Designing a minibinder against a CBS domain-containing protein

The binder covered a largely hydrophobic helical surface, along with a neighboring strand and loops, on a CBS domain-containing protein from Gammaproteobacteria. Every structure and effect described here was predicted, and none came from a binding measurement.

Target sequence: MVDKSAVVRDCMSRKVVSFDVKDDVGDVVAVLLENKITGAPVLDDNRNVIGFISEQDCIKEMLNTAFYCDLTANAGDVMIKDVLTVDVDTSISELAEQLTTNKPKVYPVVEQGKLVGIISRSDVLQELYDASVRCHHLSDKKTAL

Starting binder, 75 residues: DNYYGDDYNYEDYAELLERMLKLMEKRMGPEGAEEFMAYFRKKYPDLDPGSPEYFRAFRTAFLRFLLAYRRRRRQ

Computed backbone of the complex, before any changes:
């Protein structure tokens, strides 16, 4: 018996750090370090996800300007614009099928294009494991009958 | 964890690390850079210096250093 898979809404974190495209890179770094995260989505004025910015993006920019100690770049200058998002109603099993290669570790979750959460590769793998345990437990009950 | 296409496959993680160390030495002097390295090694004693995990930990620690340095100069 196959357990009905959860959807992203059921597994996602609703507590999402995000940035505005105009945020200063130094402030972005401070927020990332303070929240102990390696990256976060970048939003436009309508809260649409338009990019993703990471520690790596920030350090590359800082190294290009670090000898002059000038961190004038904004999130929009260093963010990755090719952002892979997932819809809040996407099934976890469907999302897991997309995790077959060098896919992102975190996915901004959207509802009608607007940021509503974030889900990690670890969240997806944890749900797959939990579903497997439930399926094995149900199978053991059947055989014990 | 630079998963969004900024994986220029730096076979030269060592090169990037050396650039970060050189900057620290320039800004803090050799004694200051050594003090940072002693702190870093104490915090991550089990990381293999040739590993990606070492590089990622160093990158995060370097960002903290740069942010603190920038804040002192802005004041």
């Amino acid at each position: 018996m196959v357990d009905k898979s959860a959807v992203v809404r059921d597994c996602m974190s609703r507590k999402v750090v995000s940035f505005d495209v105009k945020d200063d890179v130094g402030d972005v770094v401070a927020v990332l370090l303070e929240n102990k995260i390696t990256g976060a989505p970048v939003l436009d004025d309508n809260r649409n996800v338009i990019g993703f910015i990471s520690e790596q993006d920030c350090i590359k920019e800082m190294l290009n300007t670090a000898f002059y100690c000038d961190l004038t770049a904004n999130a929009g200058d260093v963010m990755i614009k090719d952002v892979l998002t997932v819809d809040v109603d996407t099934s976890i099993s469907e999302l897991a099928e997309q995790l077959t290669t060098n896919k992102p570790k975190v996915y901004p979750v959207v509802e009608q294009g607007k940021l509503v959460g974030i889900i990690s590769r670890s969240d997806v793998l944890q749900e797959l494991y939990d579903a497997s345990v439930r399926c094995h437990h149900l199978s053991d009950k059947k055989t014990a009958l | 964890d630079n998963y969004y296409g900024d994986d220029y496959n730096y076979e030269d993680y060592a090169e990037l690390l050396e650039r970060m160390l050189k900057l620290m030495e320039k800004r803090m002097g050799p004694e200051g850079a050594e003090e940072f390295m002693a702190y870093f090694r104490k915090k991550y004693p089990d990381l293999d210096p040739g590993s990606p995990e070492y590089f990622r930990a160093f990158r995060t620690a370097f960002l903290r250093f740069l942010l603190a340095y920038r804040r002192r100069r802005r004041q």

The binder reached the target through its N-terminal loop and helices 1 and 3. Each trial made one or more swaps in the best design so far, called the reference, and was compared with it.

Trial 1, p.Asn2Asp/p.Tyr4His, was expected to make little difference. In the binder's loop, Tyr4 had packed against target Phe52, Val83 and Pro104 and hydrogen-bonded to the Leu84 backbone, whereas the smaller His4 rested on target Ile80. Binder residue 2 only grazed the target either way. The starting design remained the reference.

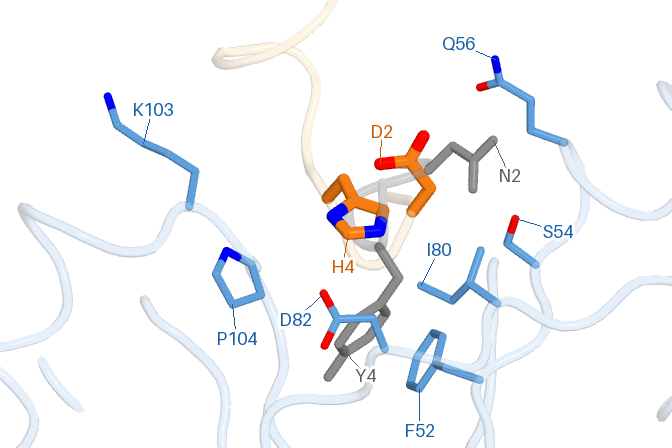
The p.Asn2Asp/p.Tyr4His swaps near target Phe52, Gln56, Ile80 and Pro104, with old side chains gray, new ones orange and target residues blue. These views use one predicted model apiece and draw its polar contacts as dashes; the description keeps to bonds found in a majority of the models.

Trial 2, p.Arg27Gln, was favored by the calculation and became the reference. On binder helix 1, Arg27 had hydrogen-bonded to the target's Ala66 backbone and leaned on Phe67. In a shifted pose, Gln27 bonded to the backbone of target Ala66 and Cys69 and packed against Tyr68 and Cys69. An amide can both donate and accept hydrogen bonds, which probably suited this exposed backbone.

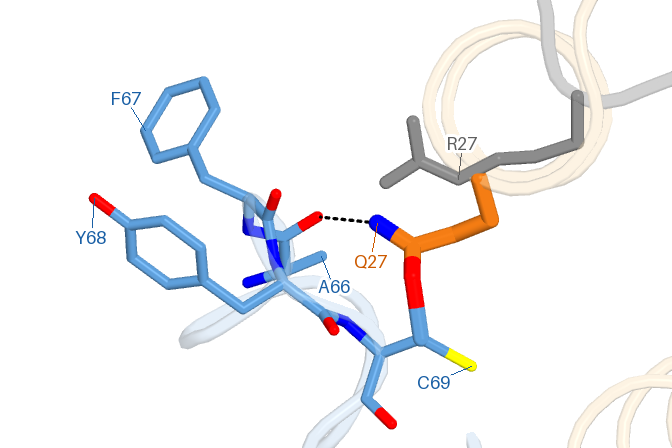
The p.Arg27Gln swap beside target Ala66, Phe67, Tyr68 and Cys69.

In trial 3, p.Phe62Gln was predicted to destabilize the complex. Both side chains, on binder helix 3, touched target Ile59, but the pose moved and binder Arg19 and Met20 lost their hold on target Leu63. A polar amide was probably a poor substitute for a ring on this greasy patch.

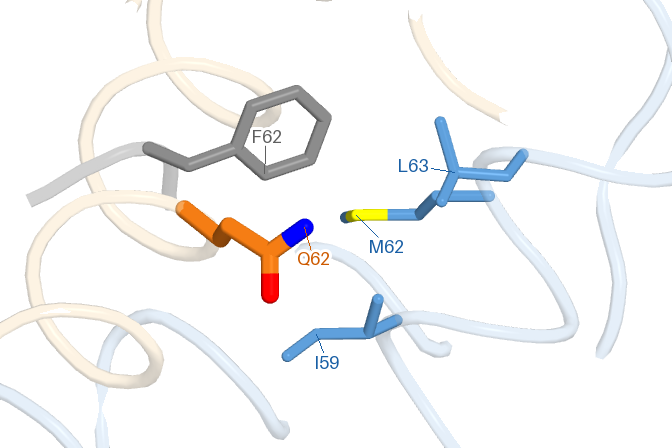
The p.Phe62Gln swap with target Ile59, Met62 and Leu63.

Trial 4, p.Arg59Phe, was expected to hurt badly. Binder Arg59, on helix 3, had formed a salt bridge with target Glu55, hydrogen-bonded to Gln56 and lain against Ile59. Phenylalanine cannot supply those polar interactions, a likely reason that no reliable binding arrangement emerged.

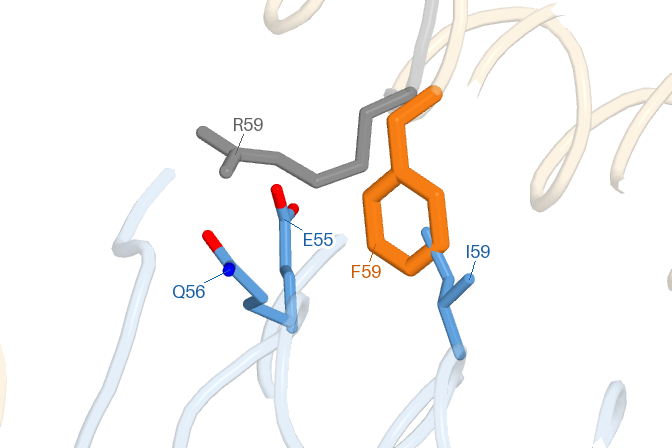
The p.Arg59Phe variant laid onto the earlier pose, with target Glu55, Gln56 and Ile59.

For trial 5, p.Tyr10Pro, the calculation was indifferent, and the reference stood. Neither residue kept a lasting contact with the target from this position in binder helix 1.

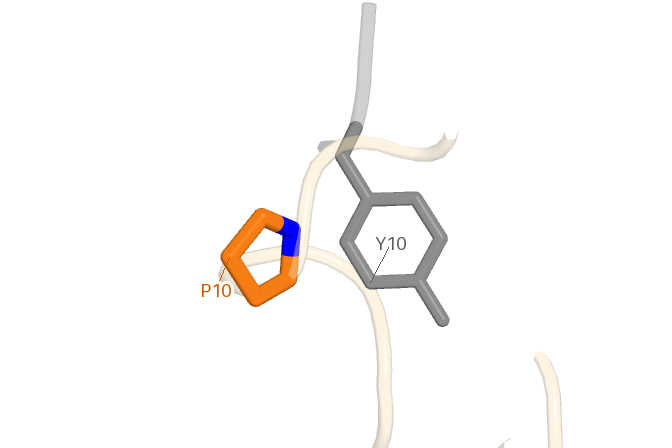
The p.Tyr10Pro swap, with the old binder laid onto the new pose and no target residue close enough to draw.

Trial 6, p.Leu23Tyr, was predicted to stabilize the complex and was carried forward. On binder helix 1, Leu23 had packed against target Met62, Leu63 and Ala66. Tyr23 retained the Met62 and Leu63 packing and added hydrogen bonds to target Thr65 and the Tyr68 backbone. A hydroxyl-tipped ring seemed to fit this border between hydrophobic helix and polar loop, even though binder Gln27 lost its bond to target Cys69 and binder Arg70 its salt bridge to target Asp24.

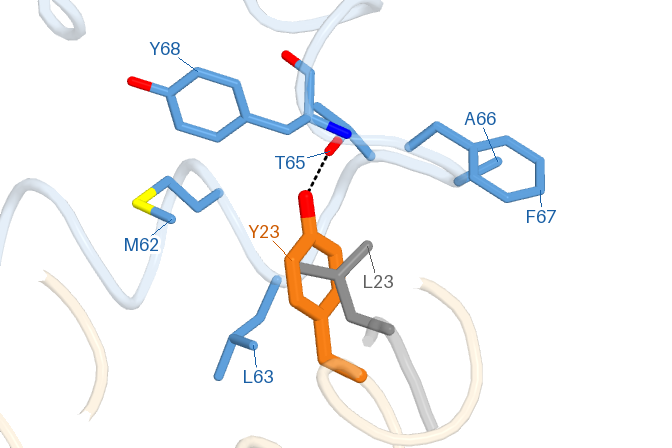
The p.Leu23Tyr swap among target Met62, Leu63, Thr65 and Tyr68.

Trial 7, p.Leu16Phe, was expected neither to help nor to hurt and was not kept. Leu16, on binder helix 1, had touched target Gln56, and the larger ring also reached Ile59, Lys60 and Leu63. Broader contact alone brought no predicted gain.

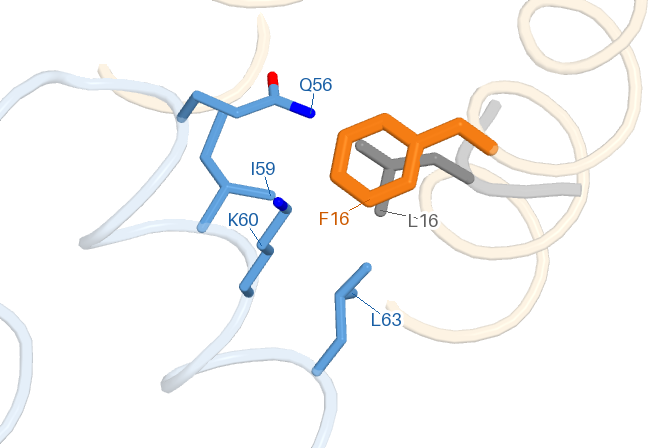
The p.Leu16Phe swap with target Gln56, Ile59, Lys60 and Leu63.

In trial 8, p.Asn2Asp/p.Arg70Phe was favored by the calculation, giving a new reference. Binder Asp2 brushed target Gln56, where Asn2 had made no stable contact. On binder helix 3, Phe70 gave up the arginine's packing against target Tyr68. Meanwhile, binder Asp1 gained a salt bridge to target Lys105, which may have contributed, but neither swap could be credited separately.

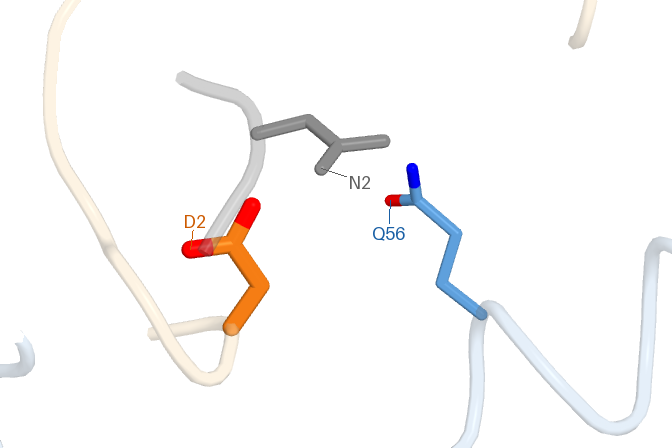
The p.Asn2Asp swap near target Gln56, with the old binder laid onto the new pose.

Trial 9, p.Tyr8Asn, was disfavored by the calculation. Neither residue at this binder loop position held on to the target, so direct contacts did not explain the result. Farther away, binder Gln27 lost its bond to the target's Ala66 backbone, while binder Arg19 gained one to target Asn64.

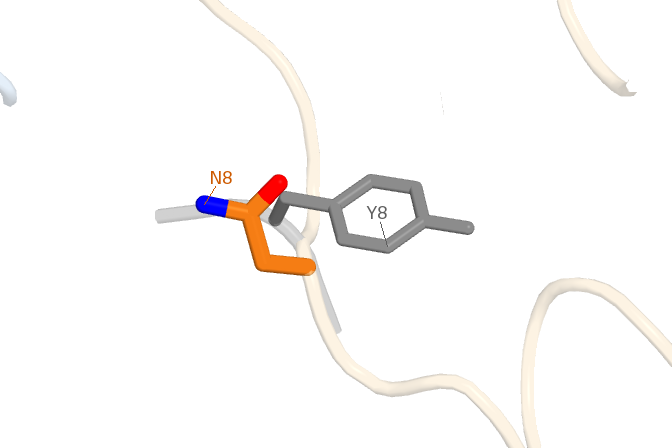
The p.Tyr8Asn swap, with no target residue near enough to show.

Trial 10, p.Gly5Asp, was predicted to destabilize the complex strongly. Gly5, in the binder loop, had only skimmed target Lys105. Asp5 formed a salt bridge with that lysine, but binder Asp1 stopped packing against it, and binder Lys26 left target Phe67. The loop may have needed glycine's small size or backbone freedom more than another charge pair.

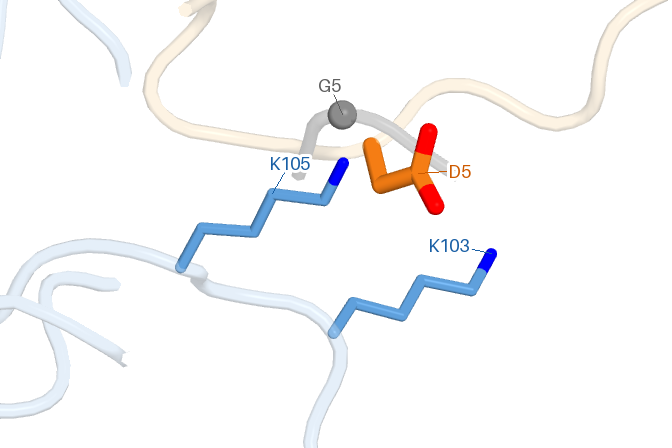
The p.Gly5Asp swap beside target Lys103 and Lys105.

In trial 11, p.Asp6Glu was expected to hurt considerably. Asp6 had made a salt bridge from the binder loop to target Lys105, while Glu6 found no lasting partner. Since the charge was unchanged, the extra methylene probably put the carboxylate in the wrong place.

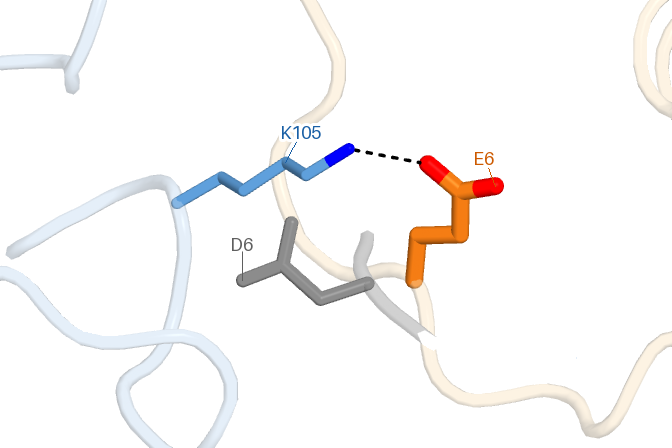
The p.Asp6Glu swap near target Lys105, with the old binder laid onto the new pose.

Trial 12, p.Gln27Leu, was heavily disfavored by the calculation. Binder Gln27 had hydrogen-bonded to the target's Ala66 backbone, which a leucine side chain cannot do. Leu27 made no sustained contact, the pose shifted, and binder Asp1 lost target Lys105. This supported a polar anchoring role for position 27.

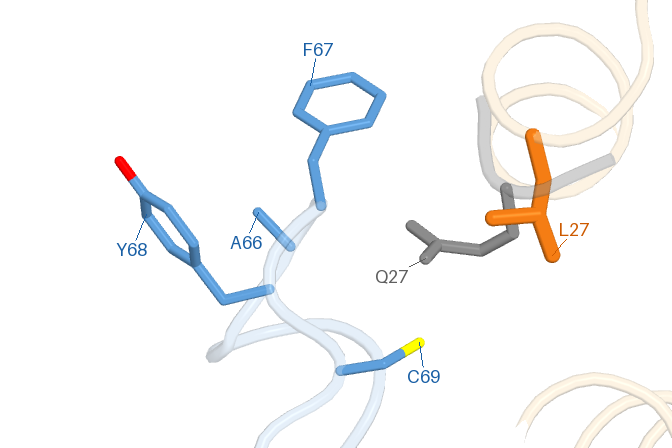
The p.Gln27Leu swap beside target Ala66, Phe67, Tyr68 and Cys69.

Trial 13, p.Tyr3Gln/p.Gly5Ile/p.Leu16Tyr, was predicted to destabilize the complex severely. Binder Tyr3 had packed against target Phe52 and Pro104 and hydrogen-bonded to the backbone of Leu84 and Lys105, whereas Gln3 merely grazed Thr38 and Val106. Binder Ile5 brushed target Gln56, and binder Tyr16 added a hydrogen bond to Gln56 and packing on target Leu63. Losing either the loop's ring or its glycine could have been costly, but the effects were not separable.

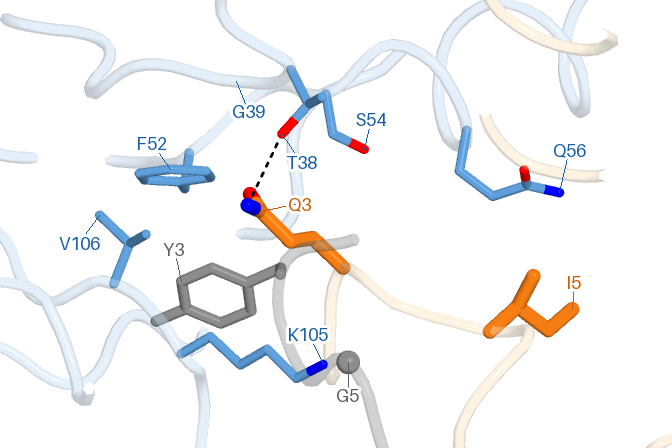
The p.Tyr3Gln/p.Gly5Ile swaps near target Thr38, Phe52, Gln56, Lys105 and Val106.

In trial 14, p.Gly5Asn was expected to hurt a great deal. Binder Asn5 skimmed target Ile80 instead of Lys105, and binder Gln27 lost its bond to target Ala66. Because asparagine is neutral, charge alone was unlikely to explain the sensitivity of position 5.

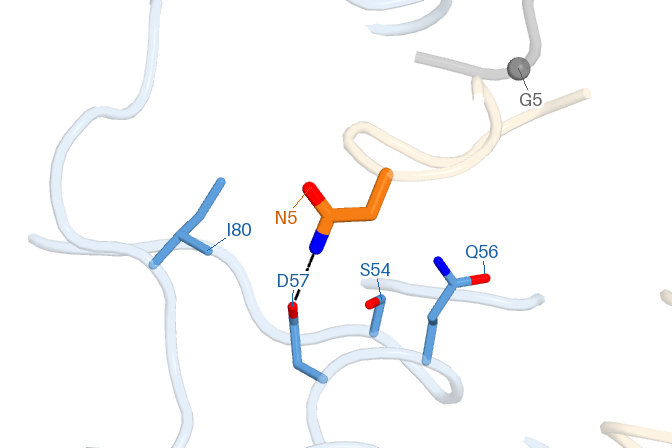
The p.Gly5Asn swap near target Ser54, Gln56, Asp57 and Ile80, with the old binder laid onto the new pose.

Trial 15, p.Arg59Glu/p.Leu63Met, was strongly disfavored by the calculation. Binder Glu59 kept the hydrogen bond to target Gln56 but placed a negative charge beside Glu55, formerly a salt-bridge partner. Nearby on helix 3, binder Met63 kept the leucine's packing on target Val29, Leu33, Glu55 and Ile59 but lost Met62. Repulsion was a plausible cause, though neither swap was tested alone.

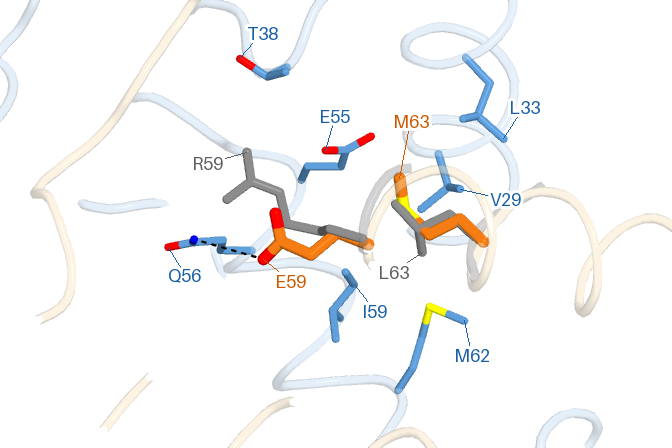
The p.Arg59Glu/p.Leu63Met swaps with target Val29, Leu33, Glu55, Gln56, Ile59 and Met62.

For trial 16, p.Gly5Arg, the prediction was a large destabilization of the complex. Binder Arg5 packed against target Asn102, while binder Asp1 lost its salt bridge to target Lys105. Acidic, neutral and basic replacements had now all fared poorly, suggesting that the loop depended on glycine itself.

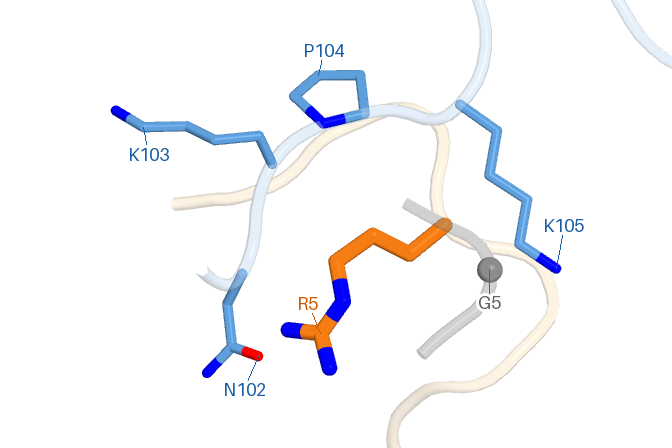
The p.Gly5Arg swap beside target Asn102, Lys103, Pro104 and Lys105.

Trial 17, p.Tyr13Lys/p.Arg59Lys/p.Arg71Glu, was expected to help and became the reference. Binder Lys59 preserved the hydrogen bond to target Gln56 and packing on Gln56 and Ile59, without the salt bridge to Glu55. Binder Lys13, on helix 1, and Glu71, on helix 3, gave up faint contacts with target Gln56 and Ala30, respectively. Binder Lys26 gained packing on target Ala66, but the contacts offered no clear explanation or single responsible swap.

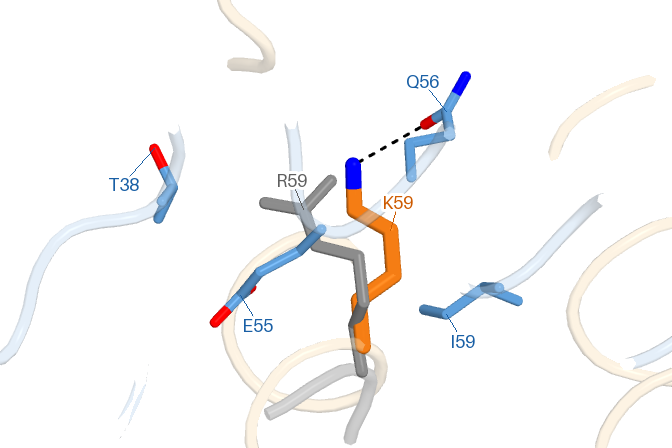
The p.Arg59Lys swap with target Thr38, Glu55, Gln56 and Ile59.

Trial 18, p.Tyr8Asn, was predicted to leave the complex about as stable and was not kept. In this reference, binder Tyr8 hydrogen-bonded to target Gln56 and Lys60, and Asn8 lost both interactions. The contacts did not explain why a swap disfavored in trial 9 was tolerated here, so its effect may have depended on the surrounding sequence.

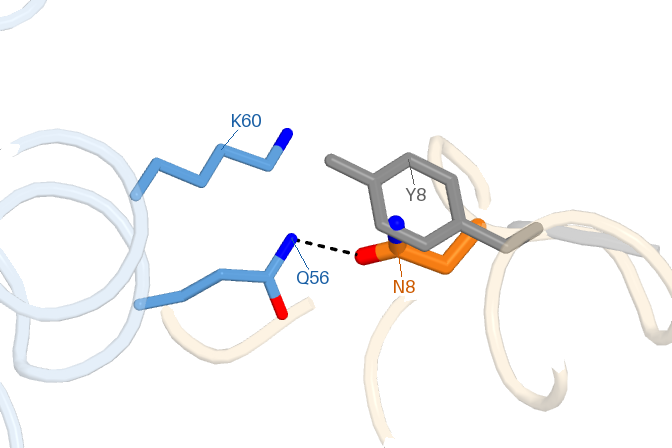
The p.Tyr8Asn swap near target Gln56 and Lys60.

The best design overall came from trial 17 and carried p.Asn2Asp/p.Tyr13Lys/p.Leu23Tyr/p.Arg27Gln/p.Arg59Lys/p.Arg70Phe/p.Arg71Glu. The calculation favored it greatly over the start, and its interface was modelled with confidence.

Final sequence: DDYYGDDYNYEDKAELLERMLKYMEKQMGPEGAEEFMAYFRKKYPDLDPGSPEYFRAFKTAFLRFLLAYFERRRQ

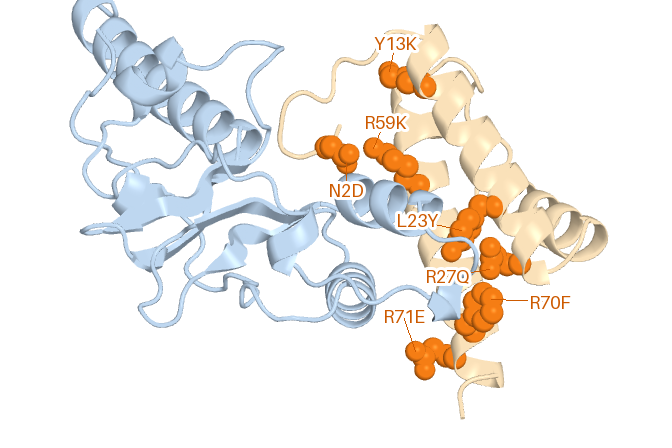
The whole final complex, with the target pale blue, the binder pale orange and side chains that differ from the start as orange spheres.

Overall, the predictions favored a hydrophobic center with well-placed polar groups around it. Binder Met20, Phe62, Leu63 and Leu67 covered the target patch formed by Val29, Ala30, Leu33, Ile59, Met62 and Leu63. Along the target's Thr65 to Tyr68 stretch, the preferred binder residues were hydrogen-bonding Tyr23 and Gln27. Facing target Glu55 and Gln56, the favored designs had a long, positive side chain at binder position 59. In the binder loop, they kept Tyr3 against target Phe52 and Pro104, glycine at 5, and aspartates at 1 and 6, each able to pair with target Lys105. The predictions argued against replacing binder Gly5, lengthening Asp6, making position 62 polar or position 27 hydrophobic, and putting an aromatic ring, or probably an acid, at position 59.